Designing an antibody against a DUF721 protein

An arginine sits on a helix close to an aspartate, placing opposite charges side by side in this binding site on a DUF721 domain-containing protein from Chlamydiota. The binder is an antibody Fv. All structures and binding effects described here come from computation, and none has been measured.

Target sequence: MGKPYSRTPRYYDGTGVTTHRINDLLPDVLSKIGEVYQQRSDLILTMWPSIIGPKLAAMTQAVSFSEGVLVVKVKNSTLYSLLSQNDKPRILSQLRQKFPHVEIKTISFRIG

Starting design: VH: QVQLVQSGAELKKPGSSVKVSCKASGYNFLSNVINWVKQAPGQGLEWIGRILPDLDLIHYNQDFKDKATLTVDKSTNTAYMELSSLRSEDTAVYYCARGKYYISADWGQGTLVTVSS VL: DIQMTQSPSTLSASVGDRVTITCKASENVGDILSWYQQKPGKAPKLLIYGASKLHTGVPSRFSGSGSGTDFTLTISSLQPDDFATYYCGQNNNFPLTFGQGTKVEVK

In silico complex, binder last:
Amino acid sequence: MGKPYSRTPRYYDGTGVTTHRINDLLPDVLSKIGEVYQQRSDLILTMWPSIIGPKLAAMTQAVSFSEGVLVVKVKNSTLYSLLSQNDKPRILSQLRQKFPHVEIKTISFRIG
Amino acid sequence: QVQLVQSGAELKKPGSSVKVSCKASGYNFLSNVINWVKQAPGQGLEWIGRILPDLDLIHYNQDFKDKATLTVDKSTNTAYMELSSLRSEDTAVYYCARGKYYISADWGQGTLVTVSS
Amino acid sequence: DIQMTQSPSTLSASVGDRVTITCKASENVGDILSWYQQKPGKAPKLLIYGASKLHTGVPSRFSGSGSGTDFTLTISSLQPDDFATYYCGQNNNFPLTFGQGTKVEVK
Repeated sequence: MGKPYSRTPRYYDGTGVTTHRINDLLPDVLSKIGEVYQQRSDLILTMWPSIIGPKLAAMTQAVSFSEGVLVVKVKNSTLYSLLSQNDKPRILSQLRQKFPHVEIKTISFRIG
Repeated sequence: QVQLVQSGAELKKPGSSVKVSCKASGYNFLSNVINWVKQAPGQGLEWIGRILPDLDLIHYNQDFKDKATLTVDKSTNTAYMELSSLRSEDTAVYYCARGKYYISADWGQGTLVTVSS
Repeated sequence: DIQMTQSPSTLSASVGDRVTITCKASENVGDILSWYQQKPGKAPKLLIYGASKLHTGVPSRFSGSGSGTDFTLTISSLQPDDFATYYCGQNNNFPLTFGQGTKVEVK
């Protein structure tokens, strides 16, 4: 039974080949999307000092960004109150403007 | 009840300095930002800077960094703004205001500083 | 620095009129915008914060809208107490900046 063996092109009209190549490329595309997302997450952490400014950066540390939540450690309880109760909307607005393609839901300030 | 009471009007000569006070009561002075705002006669509002008293953490408007010095006296719950090298352009009413962003900023009554030769 | 431009500079109106004041920011300020009322010889008084949130004790005839760069303060039915100068102010970026003011005066 070798009849369809030589007659059946793998990608007739390019459709079979195109479909197979699309399926072969899908894992690579998903991997690249994951890499871009991870790089943008790391960039947010690295860019925290420039967003918050040098005076506040010296007393804070951006420690993680996951599922839209940026976690920031704050060394002083008075500064925690300032950031959480007074400055948070401004900082969140600036983050969203700087990273318009990243969903930033909120900032979680923690003392530590 | 929140109150910000400022020092009285000042008449100054060019080249001198002035220190305006803002005594706070009715809230936690140490953990709340005090803003300073200039309003020249017939003009709008211009932000000078803010200070967080507990940490002496100051943000200046760059236009005022060589003109204004913000300080606090924690023992008397009093904020100060000193203006140096006074010129006629420094003639204005100066306000202190509590810096609550989503709640009304409580404002002092204003201090008129007049600079004339 | 973010420049805030208000329109109009002066507005003549009668009691009962609907008054609209606009404020344009030179850069995106999100919704980090406040509106203030000032009467001669008095300190400014907060009306609206967060672009649209009414400060405690402010009459409901005042409302705010907008985000980004374009903002509006509306007084639905002007009262005698509302003749004053109005300022917008952004707290999104340092330095904090204000519009030049809009004087609402008796027609």

The prefixes H: and L: mark the antibody's heavy and light chains, each numbered sequentially; target residues have no prefix. At the start, target Arg90 rests against L:Phe94, while Asp87 forms a salt bridge with H:Arg50. Each trial alters the running best, initially the starting design, and is compared with it.

What does swapping H:serine 31 to threonine in CDR-H1 do? Predicted affinity is higher, and the swap is kept. Serine only grazes target Thr78, whereas threonine packs against it, plausibly thanks to its extra methyl group. H:Tyr102 also gains a backbone hydrogen bond to Asn86.

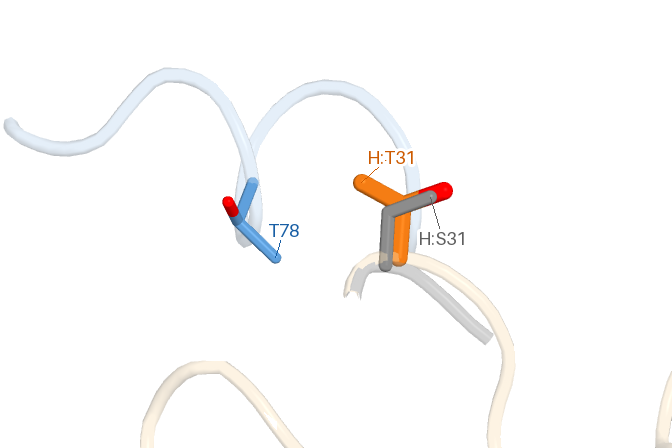
H:serine 31 (gray) to threonine (orange), with target Thr78 (blue). Here and below, any dashes link polar atoms that lie close in one sampled model; the text follows the consensus of the predictions, so the two can differ.

How does H:tyrosine 102 to glycine in CDR-H3 fare? Computed binding goes up, making this the running best. The ring's contact with target Pro89 disappears, but backbone hydrogen bonding to Asn86 survives. Glycine's flexibility may let the loop make those bonds with less strain.

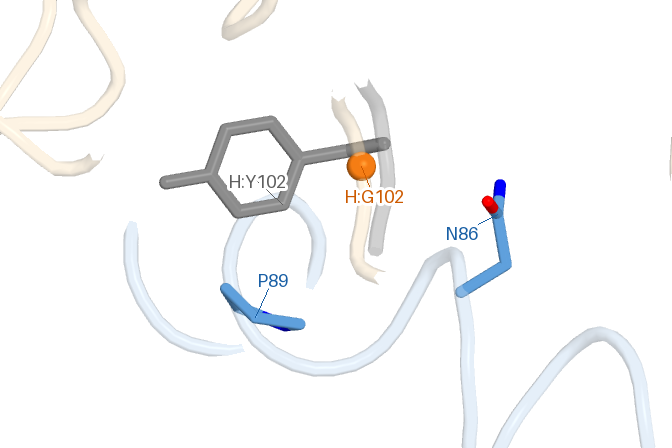
H:tyrosine 102 to glycine, with target Asn86 and Pro89.

What if H:leucine 57 to glutamine in CDR-H2 accompanies H:glycine 102 to leucine? The modelled interaction gets much weaker, and the antibody cannot be placed reliably. Previously, H:Leu57 lay against target Lys55 and Leu56, and H:Gly102 bonded to Asn86. Lost hydrophobic packing or a crowded loop could be responsible.

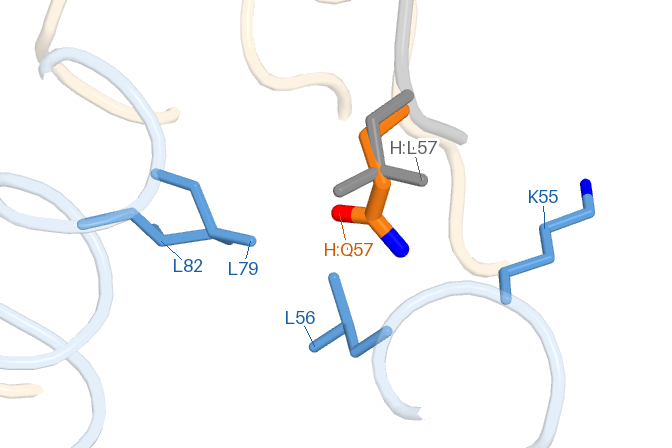
H:leucine 57 to glutamine, with target Lys55, Leu56, Leu79 and Leu82.

What follows from L:phenylalanine 94 to isoleucine in CDR-L3? Predicted affinity is far lower, with no trustworthy structure of the complex. Phenylalanine lay against target Arg90, and a flat aromatic ring may suit arginine better than a branched aliphatic group does.

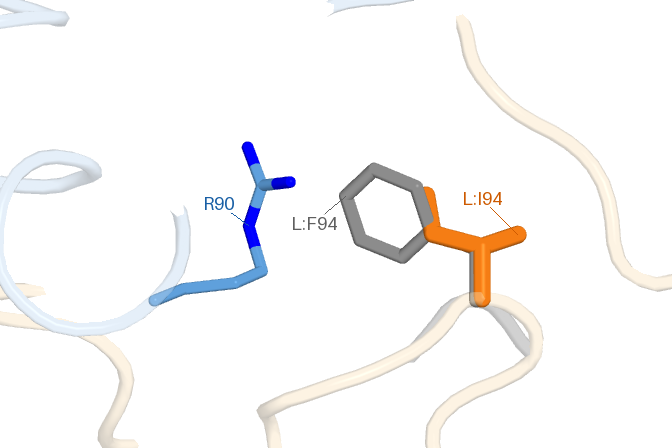
L:phenylalanine 94 to isoleucine, overlaid on the earlier design's pose, with target Arg90.

What is the effect of H:valine 33 to leucine in CDR-H1? Computed binding goes down. Valine merely brushes target Leu82 and Asn86, while leucine presses against both. Added contact does not itself explain a loss, though the longer side chain may be crowded.

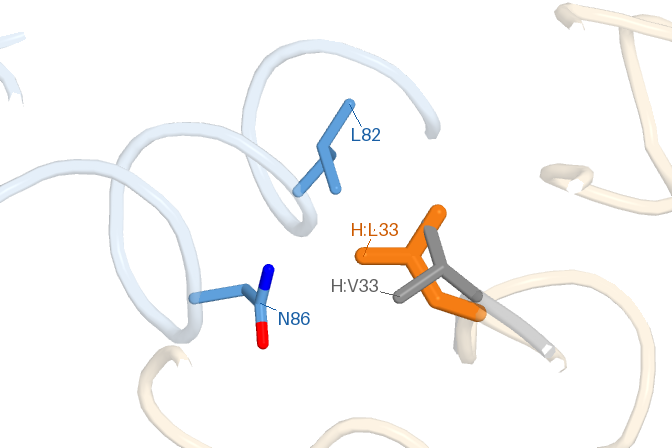
H:valine 33 to leucine, with target Leu82 and Asn86.

How about L:phenylalanine 94 to leucine? The modelled interaction gets far weaker, and its geometry is uncertain. Neither leucine nor isoleucine substitutes for the ring beside target Arg90, suggesting that hydrophobicity alone is insufficient there.

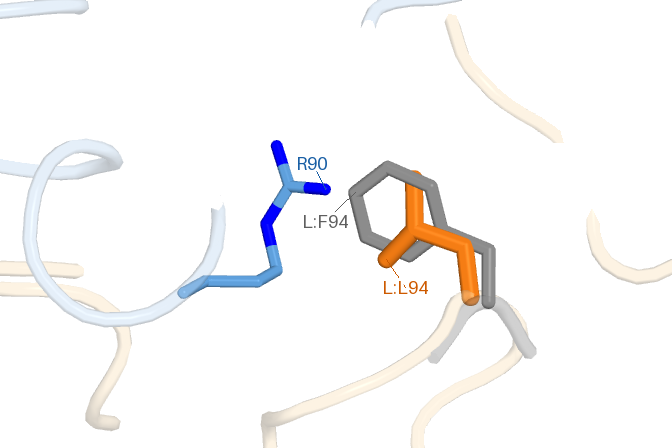
L:phenylalanine 94 to leucine, with target Arg90.

What comes of pairing H:leucine 52 to isoleucine in CDR-H2 with L:asparagine 92 to leucine in CDR-L3? Predicted affinity is much lower. H:Ile52 keeps target Leu82 but loses Thr78, and H:Leu55 loses Asn76. L:Leu92 retains the backbone bond to Gln94 but trades the hydrogen bond to Ser93 for packing against Arg90, Ser93 and Gln94. Although L:Asn93 gains a hydrogen bond to Gln94, the losses apparently matter more. Either swap could be at fault.

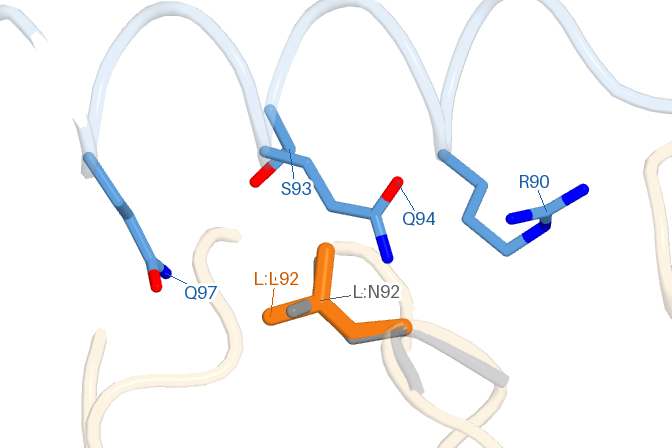
L:asparagine 92 to leucine, with target Arg90, Ser93, Gln94 and Gln97.

And if L:asparagine 92 to leucine comes with L:isoleucine 32 to phenylalanine in CDR-L1? Computed binding goes down sharply, leaving no dependable view of the new contacts. A ring may be too bulky where isoleucine met target Pro89 and Ser93, and leucine's side chain cannot hydrogen-bond to Ser93. The trial does not separate these effects.

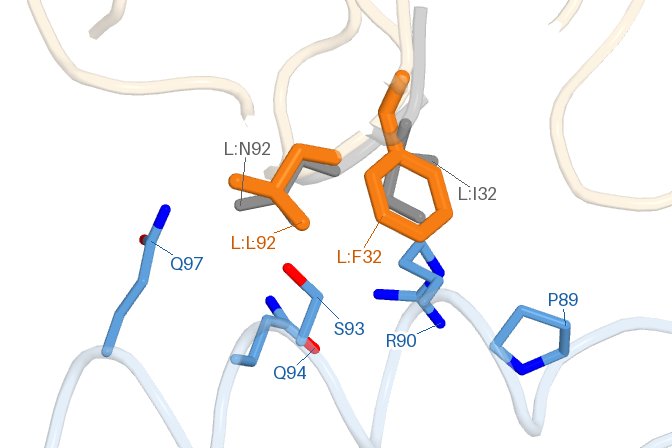
L:isoleucine 32 to phenylalanine and L:asparagine 92 to leucine, with target Pro89, Arg90, Ser93, Gln94 and Gln97.

What happens with H:valine 33 to tyrosine plus L:asparagine 28 to methionine in CDR-L1? The modelled interaction gets much weaker, and the antibody's placement is unresolved. Tyrosine may overfill the space beside target Leu82 and Asn86, consistent with the earlier leucine result, but replacing the asparagine against Gln97 could also contribute.

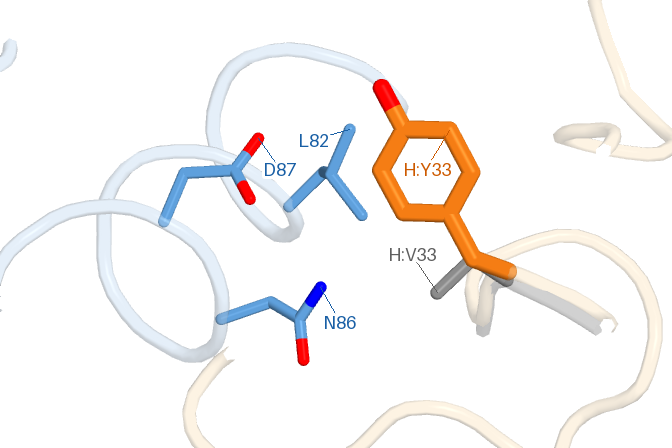
H:valine 33 to tyrosine, with target Leu82, Asn86 and Asp87.

Where do L:isoleucine 32 to alanine and, in CDR-L3, L:asparagine 93 to lysine lead? Predicted affinity is far lower. Alanine gives up the packing against target Pro89 and Ser93, and H:Leu55 loses contact with Thr78. Where asparagine skimmed Gln94, lysine skims Arg90, bringing like charges together. Both lost packing and repulsion are plausible causes.

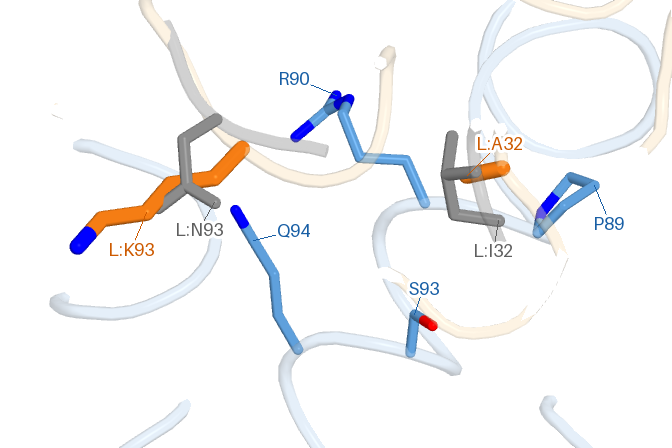
L:isoleucine 32 to alanine and L:asparagine 93 to lysine, with target Pro89, Arg90, Ser93 and Gln94.

What does H:tyrosine 101 to arginine in CDR-H3 do? Computed binding is about the same, so the running best stands. Tyrosine lightly touches target Gln85 and Asn86; arginine makes a backbone hydrogen bond to Asn86. Meanwhile H:Leu57 loses its packing against Leu56, perhaps offsetting that gain.

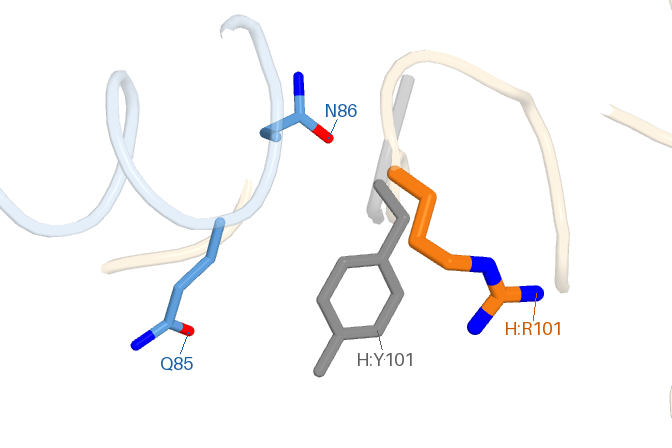
H:tyrosine 101 to arginine, with target Gln85 and Asn86.

How does L:isoleucine 32 to valine fare alongside L:leucine 96 to tyrosine in CDR-L3? The modelled interaction gets stronger, and both swaps enter the running best. Valine holds target Pro89 but releases Ser93, while tyrosine just reaches Arg90, where leucine had no lasting contact. H:Leu55 loses packing against Leu79. Another aromatic ring near Arg90 may help, but these contacts do not clearly explain the gain, and neither swap can be credited alone.

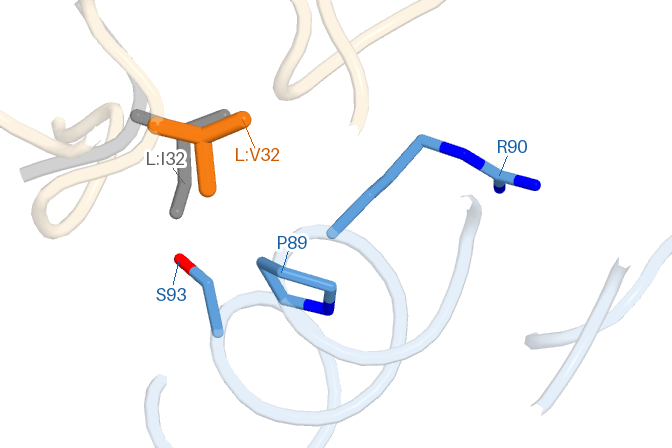
L:isoleucine 32 to valine, with target Pro89, Arg90 and Ser93.

What about L:asparagine 91 to glycine with L:asparagine 93 to glutamate, both in CDR-L3? Predicted affinity is essentially unchanged, and neither is kept. L:Gly91 grazes target Arg90 as asparagine did. L:Glu93 brushes Arg90 in addition to Gln94, but forms no salt bridge despite the complementary charge.

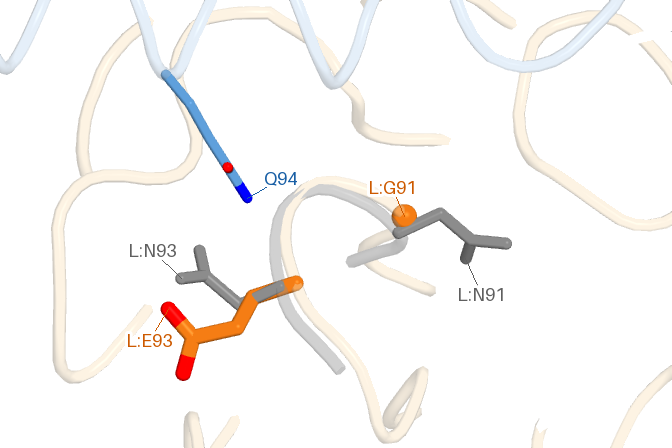
L:asparagine 93 to glutamate and L:asparagine 91 to glycine, with target Gln94.

What does L:asparagine 91 to glycine do alone? Computed binding stays level, and asparagine remains. Both residues make only glancing contact with target Arg90, so this side chain seems to contribute little.

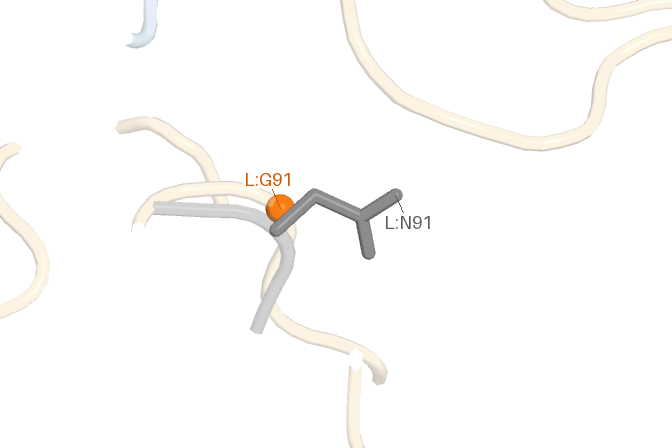
Close-up of L:asparagine 91 to glycine.

And L:asparagine 91 to glutamine? The modelled interaction is about as strong as before, and the swap is set aside. The longer amide still only skims target Arg90. L:Val32 gains packing against that arginine, without evident benefit.

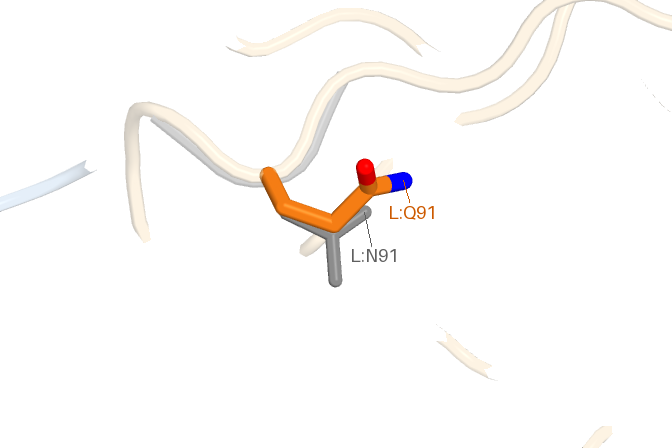
Close-up of L:asparagine 91 to glutamine.

What results from H:arginine 50 to asparagine in CDR-H2? Computed binding goes down steeply. Arginine paired with target Asp87 despite lying near the positive Arg90; asparagine makes no stable contact. L:Val32 gains packing against Arg90, but H:Lys100 and H:Gly102 lose backbone bonds to Asn86, and H:Leu55 loses Thr78. The salt bridge appears to outweigh any repulsion and may steady the neighbouring contacts.

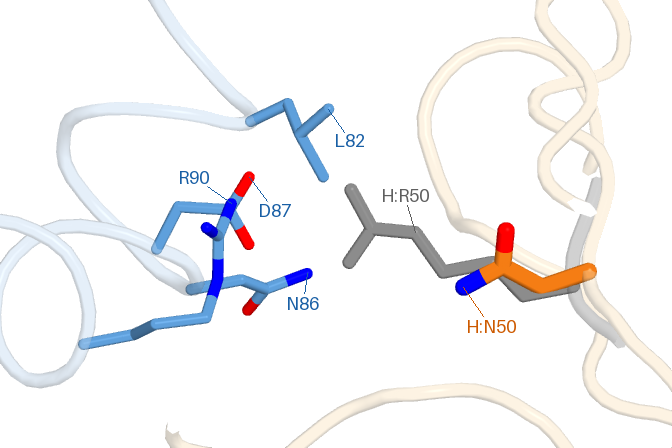
H:arginine 50 to asparagine, with target Leu82, Asn86, Asp87 and Arg90.

What if H:aspartate 56 to glutamate in CDR-H2 joins L:asparagine 93 to glutamate? Predicted affinity hardly moves, and the running best stays. Neither H:Asp56 nor H:Glu56 consistently reaches the target. L:Glu93 again adds a faint touch on Arg90 to that on Gln94, probably too marginal to matter.

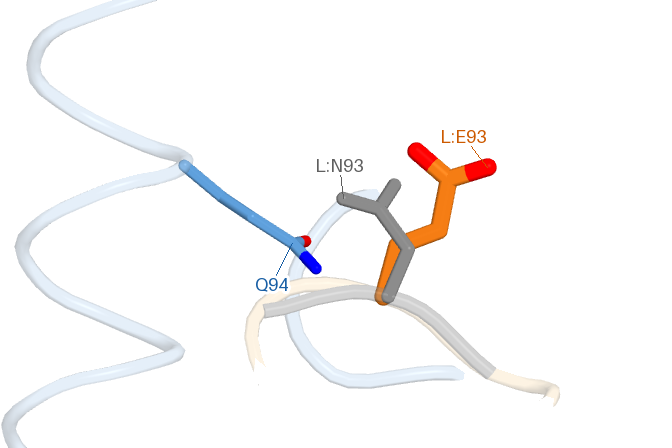
L:asparagine 93 to glutamate, with target Gln94.

How does H:glycine 102 to arginine turn out? The modelled interaction gets far weaker, with no reliable arrangement of the partners. Glycine bonded to target Asn86 through its backbone. A long, charged side chain may disturb that geometry, although the starting tyrosine preserved it, so size alone is an incomplete explanation.

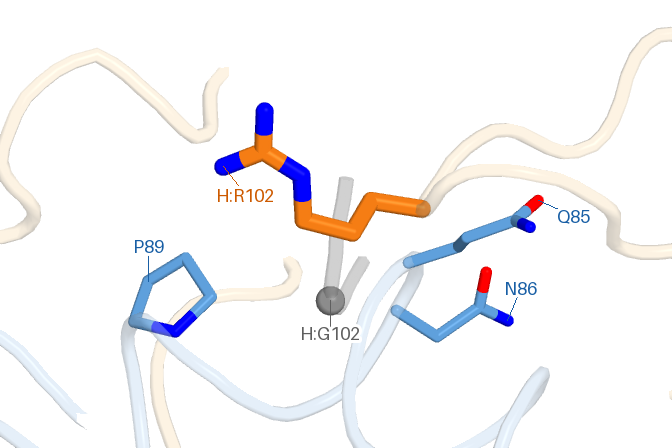
H:glycine 102 to arginine, with target Gln85, Asn86 and Pro89.

The best design overall combines H:serine 31 to threonine, H:tyrosine 102 to glycine, L:isoleucine 32 to valine and L:leucine 96 to tyrosine. Its predicted affinity is far higher than the starting design's, and its interface is modelled with confidence.

Final design: VH: QVQLVQSGAELKKPGSSVKVSCKASGYNFLTNVINWVKQAPGQGLEWIGRILPDLDLIHYNQDFKDKATLTVDKSTNTAYMELSSLRSEDTAVYYCARGKYGISADWGQGTLVTVSS VL: DIQMTQSPSTLSASVGDRVTITCKASENVGDVLSWYQQKPGKAPKLLIYGASKLHTGVPSRFSGSGSGTDFTLTISSLQPDDFATYYCGQNNNFPYTFGQGTKVEVK

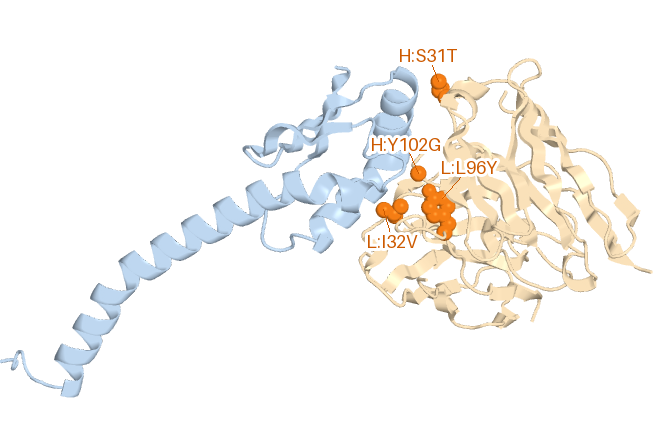
The final complex, with the target pale blue, the binder pale orange and side chains that differ from the start as orange spheres.

Around the target's charged pair, the predictions favor H:Arg50 for the salt bridge to Asp87 and aromatic L:Phe94 against Arg90. Asn86 is held by backbone hydrogen bonds with H:Lys100 and H:Gly102, with glycine the best residue tried at the latter position. Around Thr78 and Leu82, they favor the modest packing groups of H:Thr31 and H:Leu52, with compact H:Val33 alongside and a hydrogen bond from H:Asp54. H:Leu55 covers Asn76 and Thr78, while H:Leu57 packs against Lys55 and Leu56. On the light chain, the favored design has L:Val32 against Pro89 together with L:Tyr96, and polar L:Asn92 and L:Asn28 along Ser93, Gln94 and Gln97.

The predictions argue against removing the salt bridge, making L:Phe94 aliphatic, or enlarging H:Val33 or H:Gly102. Less certainly, because the swaps came in pairs, they disfavor a much larger or smaller replacement for L:Val32, leucine in place of L:Asn92, isoleucine in place of H:Leu52 and glutamine in place of H:Leu57. The swaps tried at H:Tyr101, H:Asp56 and L:Asn91 make little computed difference.